# Side-chain swaps in a minibinder for a Tepidiphilus HDOD domain

The target is an HDOD domain from Tepidiphilus: MERLEHPLPDAAAWIRFFAERADKVPILRHTKRRLEELRPAAETLNAHVLSQVVLQDPLLTLRLMVTLQKRRPPDLRTRELTTIDRILLMLGIRAFYAECDRMTLVEEELADQPRELAMLLRLIARLRRAARFAREWALLRRDIEVSEVVVAALLHDITEVLMWLYAPRLMSLLIRLRRTYPAIPLEQLQRKVFNATEVEIRNGLIDALELPEILKKLLDDHHLENPRTRTVWLATRLARHLAHGWNDPRIPADLDAIQELVHVNREILLKQLGAPEEVMARLLGPTNAETPPTRTDGGEPSNVTPAPPHGK

The starting minibinder is: MGVSELKVDKKIYYVAYESDDEDNIKNVKVAGIAGLKDEKLYELLNDKKFESLKELIKILEENGYEVEIE

All structures and effects described here are predictions from a model, and none has been checked by experiment.

1. The first candidate is E39D. In the binder's first helix, E39 forms salt bridges with target R29 and R33. Predicted affinity falls, and the model finds no dependable placement for the binder. Aspartate keeps the negative charge but is one methylene shorter, so it may reach these arginines less easily in this design. The starting sequence remains the working design.

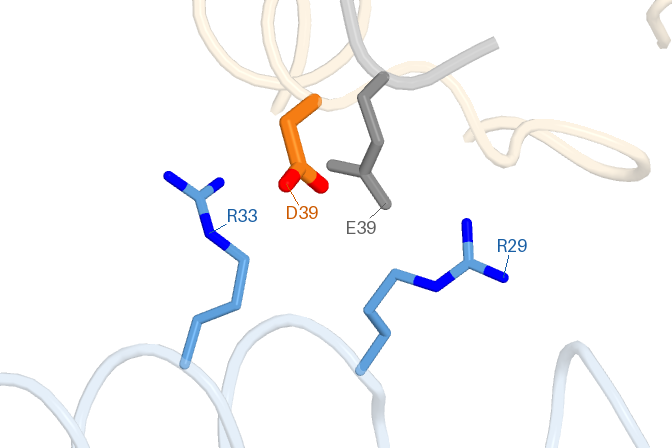
The E39D swap beside target R29 and R33, with the old side chain gray, the new one orange and target residues blue. The close-ups each come from a single predicted structure, whose polar contacts are dashed; the text goes by what most predictions agree on, which may be fewer bonds.

2. Next comes Y14L/S19K/D20N/E39M. On the binder's second strand, Y14 lies against target P114 and R115 and hydrogen-bonds to R115, while S19 grazes L242 and G245. Binder D20 contacts target W246 and P276, with a backbone hydrogen bond to W246, and E39 pairs with R29 and R33. The calculation disfavors the set and leaves its position uncertain. Losing the tyrosine's ring and hydroxyl could be costly, as could adding net positive charge opposite an arginine-rich surface.

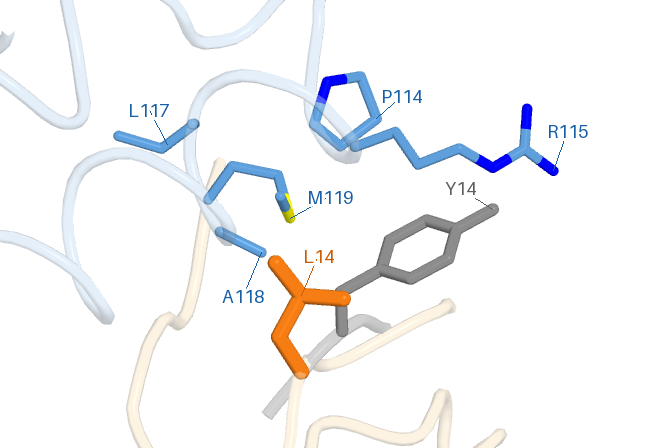
Y14L, overlaid on the earlier pose, with target P114, R115, L117, A118 and M119.

3. This candidate carries V3I/Y14L/E22D/D47N. Binder V3, on the first strand, rests on target A118, and Y14 sits on P114 and R115. Binder E22 touches target H244 from a loop, and D47 touches H30 from the fourth strand. The swaps are predicted to weaken binding, with no clear docking arrangement. Y14L is shared with the previous candidate, which casts suspicion on it without isolating its effect.

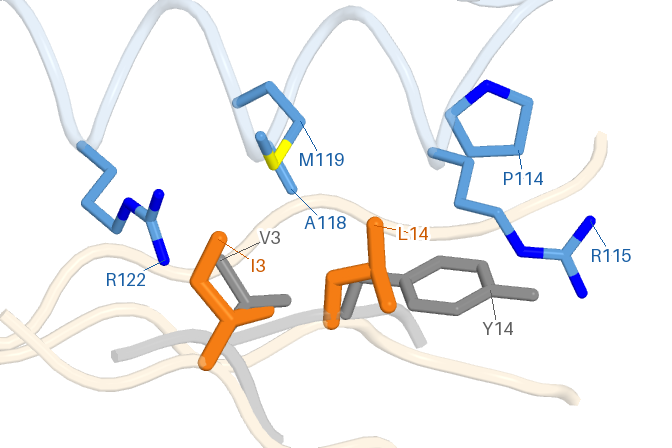
Y14L and V3I, laid onto the earlier pose, near target P114, R115, A118, M119 and R122.

4. N46D changes a binder loop residue that hydrogen-bonds to target H30. Predicted affinity drops, and the geometry of the complex becomes doubtful. Aspartate has nearly the shape of asparagine but cannot donate a hydrogen bond from its side chain, and it adds a charge. Either difference might matter in this setting, though the contacts do not reveal the cause.

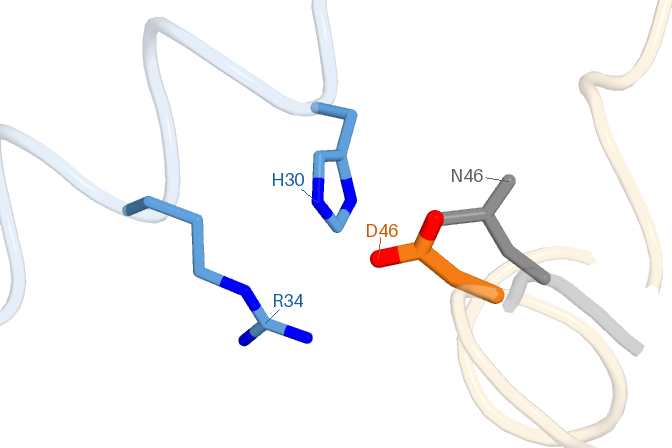
N46D with target H30 and R34.

5. In S19T/G32P/L36Y/E43K, two swaps affect marginal contacts: binder S19 is near target L242 and G245, and G32 is near L121. Binder L36 makes a backbone hydrogen bond to target R29, and E43 forms a salt bridge with R33. The combination is disfavored by the calculation, which cannot place it reliably. Lysine at 43 would face a like charge, and proline could disturb the binder's third strand by removing a backbone hydrogen-bond donor.

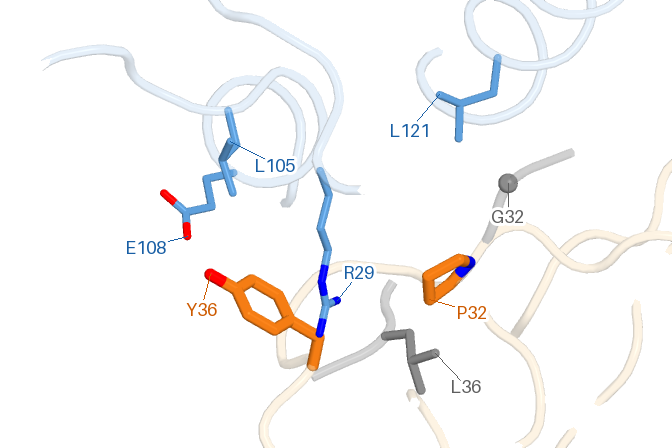
L36Y and G32P, superimposed on the earlier pose, with target R29, L105, E108 and L121.

6. The next set is A16G/G35F/E39D/D47N. Binder A16 nestles against target L121 and R122, G35 brushes P114, E39 pairs with R29 and R33, and D47 meets H30. Binding is predicted to weaken, and no convincing pose emerges. E39D is already unfavorable alone in this background. In addition, glycine gives up a packing methyl group, and phenylalanine may be too bulky for the loop at 35.

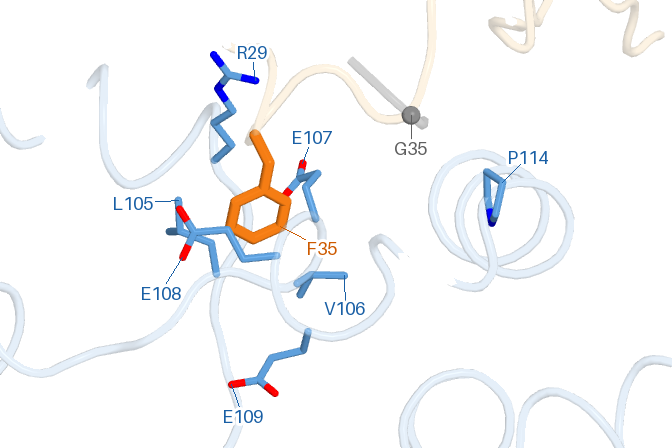
G35F, overlaid on the earlier pose, near target R29, L105 to E109, and P114.

7. M1W/E18I/I33K/Y42D spans much of the interface. Binder M1 lies among target R122, A125, R126, R129 and A243, and its backbone hydrogen-bonds to that of A243. Binder E18 pairs with target R132, I33 only skims E107 and L121, and Y42 leans on R29 and R33. Predicted affinity declines, and the binding mode is unresolved. Isoleucine cannot preserve the salt bridge at 18, and aspartate offers little of the tyrosine's surface, but the loss cannot be assigned to one swap.

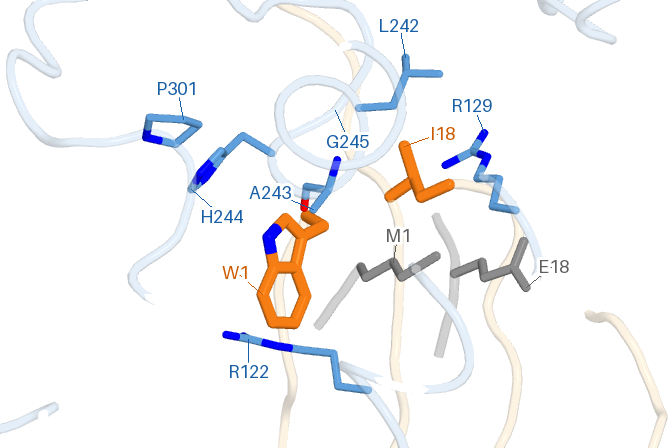
M1W and E18I, laid onto the earlier pose, with target residues including R122, R129, L242 and A243.

8. Y42E appears alone, replacing the ring that rests against target R29 and R33 from the binder's first helix. The calculation disfavors it and gives no trustworthy pose. Although glutamate complements arginine in charge, a broad aromatic face can support the arginine's hydrocarbon stem and flat guanidinium group. That packing may be worth more here than another acid.

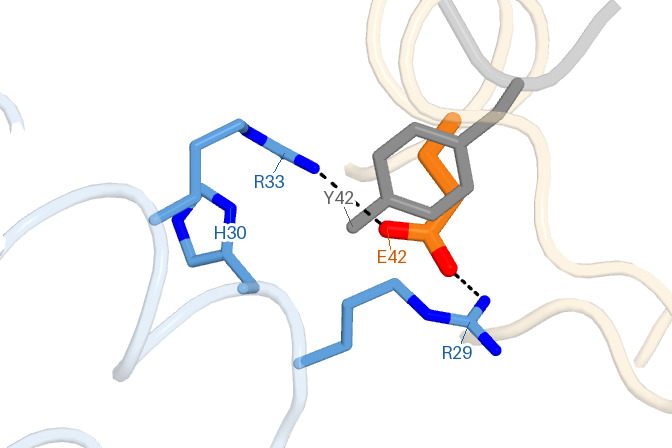
Y42E beside target R29, H30 and R33.

9. I33K also appears alone. Binder I33, on the third strand, has only glancing contact with target E107 and L121. The swap is predicted to weaken binding, and the binder's placement becomes uncertain. Such faint contacts hardly explain the result. Isoleucine suits β-strands and may help support the binder's own fold, a role that charged lysine would fill poorly.

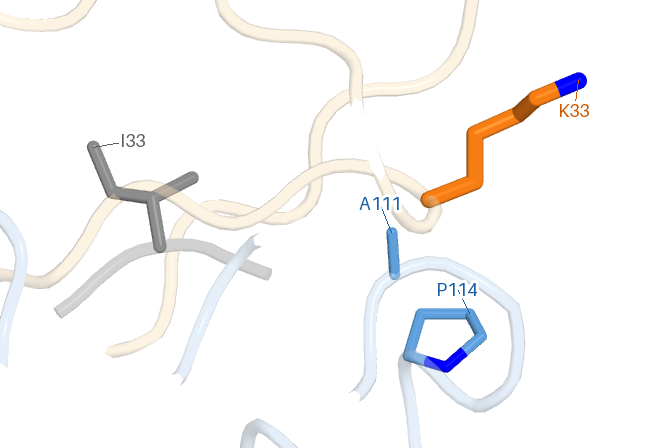
I33K, superimposed on the earlier pose, with target A111 and P114.

10. Y42H puts a different ring at the binder position next to target R29 and R33. Predicted affinity falls, without a well-defined complex. Histidine is smaller and more polar than tyrosine. Taken with Y42E, this suggests that the arginines are better served by tyrosine's large ring, perhaps helped by its hydroxyl.

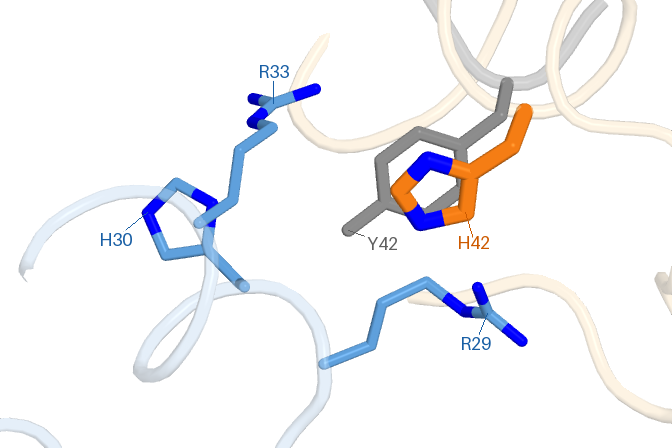
Y42H beside target R29, H30 and R33.

11. D47E lengthens the binder acid that lies against target H30. Predicted affinity is essentially unchanged. Glutamate keeps the H30 contact and also reaches target R128 to form a salt bridge. The attraction may be offset by the cost of removing water from the charges and ordering a longer side chain. The working design keeps D47.

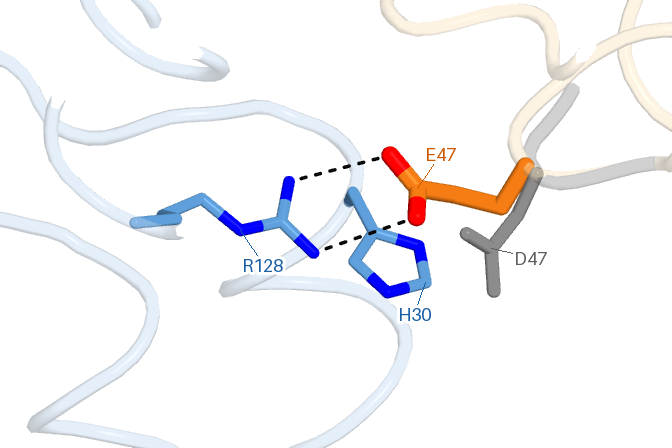
D47E with target H30 and R128.

12. This candidate is M1E/E22L/N46D/I59V. Binder M1 occupies the target patch of R122, A125, R126, R129 and A243, E22 touches H244, and N46 hydrogen-bonds to H30. I59, in the binder's second helix, has no persistent target contact. Predicted affinity rises, and all four swaps enter the working design. E1 packs against target R122, A125, R126 and A243 and makes a backbone hydrogen bond to R122, while L22 settles on A243. D46 keeps the H30 bond and adds salt bridges to R29 and R33, and V59 stays off the interface. Elsewhere, binder Y14 gains target A118 and D21 gains P276, whereas A16 loses R122 and D20 loses its packing on W246 but still hydrogen-bonds there. Acids near arginines and leucine against alanine plausibly help, although no swap can be credited individually. Since N46D alone is unfavorable, its companions either outweigh or alter its effect.

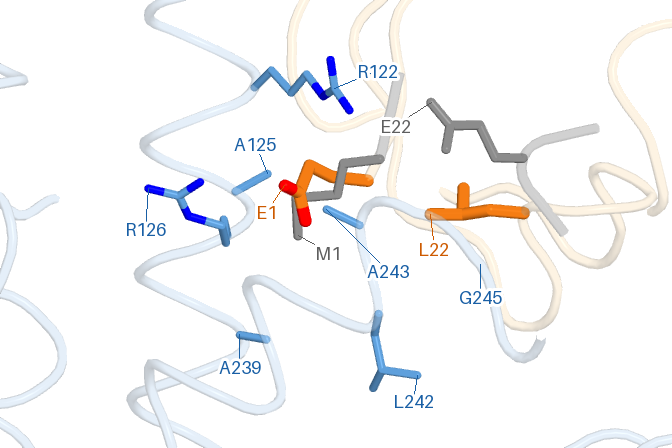
M1E and E22L with target residues including R122, A125, R126, L242 and A243.

13. The new working design receives V3P/E18L/K37Q/D47E. Here binder V3 touches target A118 and R122, E18 pairs with R128 and R132, K37 pairs with E108, and D47 rests on H30. The calculation disfavors the candidate and cannot settle on its placement. D47E was neutral in the earlier background, so the likelier causes are the charges removed at 18 and 37 or a proline in the first strand.

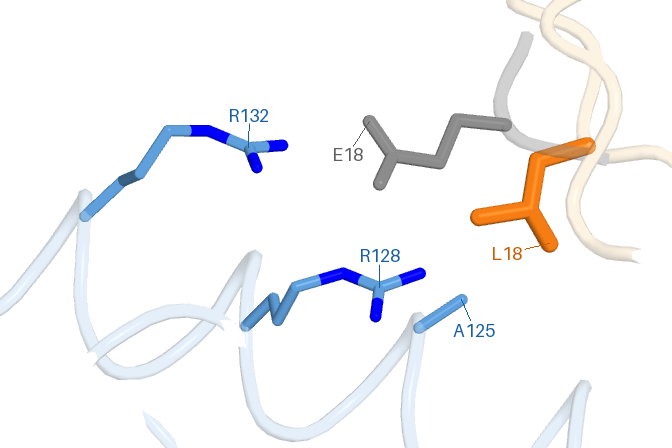
E18L, overlaid on the earlier pose, with target A125, R128 and R132.

14. E18S/E39W/Y42E/D46A alters four arginine partners. Binder E18 bridges target R128 and R132, E39 pairs with R29, and Y42 packs against R29. Binder D46 engages target R29, R33 and H30. Predicted affinity falls sharply, and no credible pose remains. Removing three acids and the tyrosine ring probably weakens both arginine patches at once, which the new glutamate at 42 does not make up for.

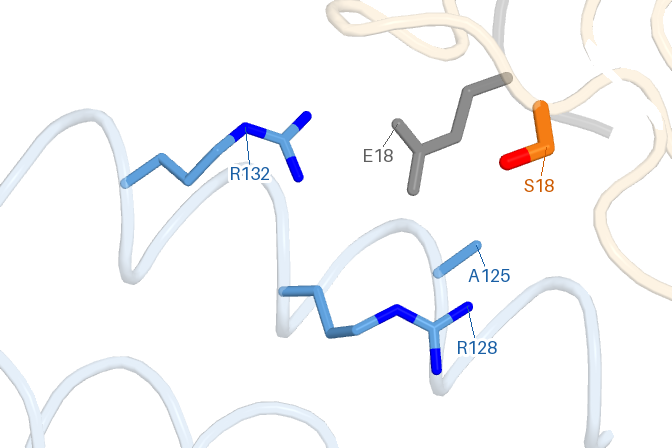
E18S, laid onto the earlier pose, with target A125, R128 and R132.

15. E39D returns, now in a binder whose E39 forms a salt bridge with target R29 alone. The swap is predicted to strengthen binding greatly and joins the working design. D39 itself makes no lasting target contact, but binder E43 gains a salt bridge with target R33, and D20 gains contact with G274. With D46 now close to the same arginines, the long acid at 39 may be dispensable, and shortening it may let neighboring residues settle better. The contacts do not fully explain so large a gain. Comparison with the first candidate shows that the same swap can have opposite effects in different backgrounds.

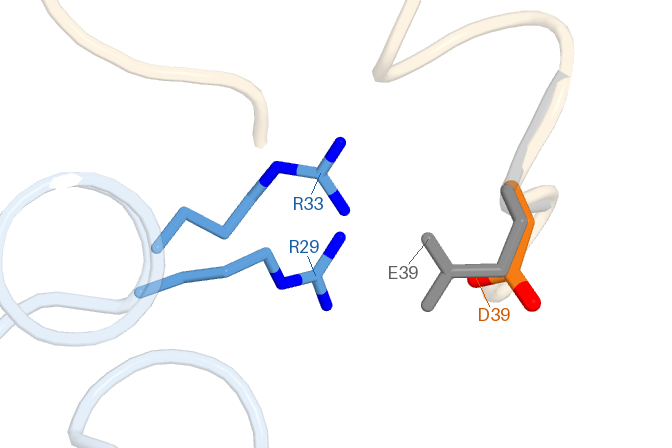
E39D in the later background, with target R29 and R33.

16. In E1R/V3T/Y14F/D23N, binder E1 starts against target R122, A125 and R126, and V3 against A118, M119 and R122. Binder Y14 covers target P114, R115 and A118 and hydrogen-bonds to R115, while D23 just grazes N247. The calculation strongly disfavors the set and leaves the pose in doubt. Arginine at 1 would bring positive charge to a positive patch, threonine makes a nonpolar contact more polar, and phenylalanine lacks the hydrogen-bonding hydroxyl. Any of these could contribute.

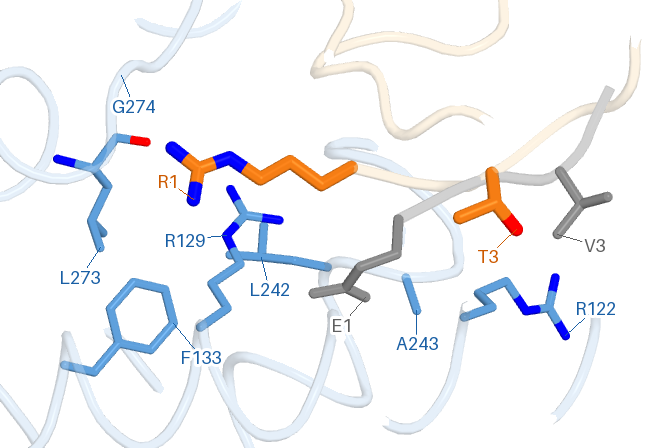
E1R and V3T, superimposed on the earlier pose, with target residues including R122, R129, L242 and A243.

17. D23K/A34S/Y42I/E43I changes binder D23, at the fringe near target N247, and A34, which fits against P114, L117 and A118. It also changes binder Y42, which packs on target R29 and hydrogen-bonds to the H30 backbone, and E43, which pairs with R33. Binding is predicted to weaken substantially, with no reliable placement. Serine brings a hydroxyl into a nonpolar patch, and the isoleucines can reproduce neither the tyrosine's hydrogen bond nor the glutamate's salt bridge, so several losses may add together.

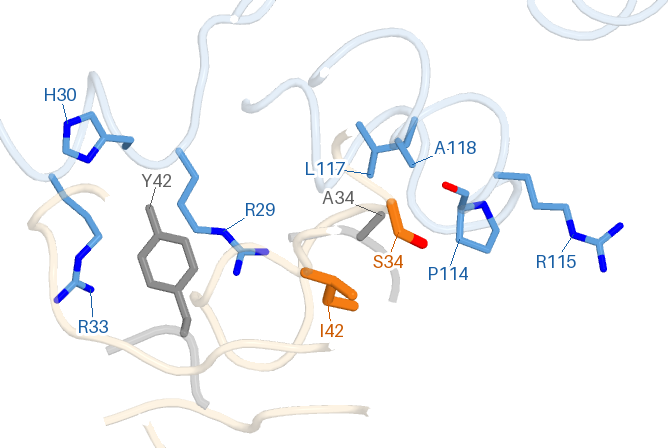
A34S and Y42I, overlaid on the earlier pose, with target R29, H30, R33, P114, R115, L117 and A118.

The best design overall is candidate 15, which differs from the start by M1E/E22L/E39D/N46D/I59V. Its predicted affinity is much higher than that of the starting design, and its interface is modelled with confidence.

Its sequence is: EGVSELKVDKKIYYVAYESDDLDNIKNVKVAGIAGLKDDKLYELLDDKKFESLKELIKVLEENGYEVEIE

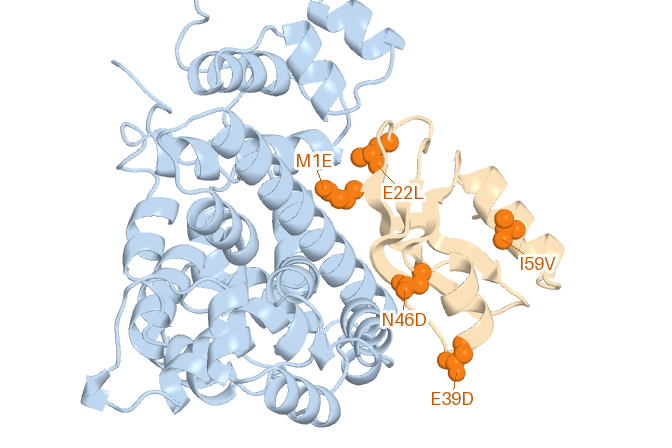
The final complex, with the target pale blue, the binder pale orange and side chains that differ from the start shown as orange spheres.

For this target, the predictions favor a binder with well-placed acids around a compact nonpolar contact. Binder V3, A16 and A34 supply small nonpolar side chains to the target stretch from P114 to R122, where Y14 adds a ring and a hydrogen bond to R115. Nearby, binder E1 lies against target R122 and R126, E18 pairs with R132, L22 packs on A243, and D20 makes a backbone hydrogen bond to W246. At target R29, H30 and R33, the favored arrangement is tyrosine at binder position 42, glutamate at 43 and aspartate at 46, with either acid tolerated at 47 in the starting background. Binder K37 supplies the opposite charge for target E108.

The calculations argue against replacing Y42 with a smaller polar residue or putting lysine at binder position 33. Less directly, because these swaps come in groups, they discourage replacing Y14, removing the acids at 18 and 43, placing positive charges opposite the target's arginines, and introducing proline into strands. Extra acids and salt bridges do not automatically raise predicted affinity, and the short acid at 39 is favored only once M1E/E22L/N46D/I59V is in place.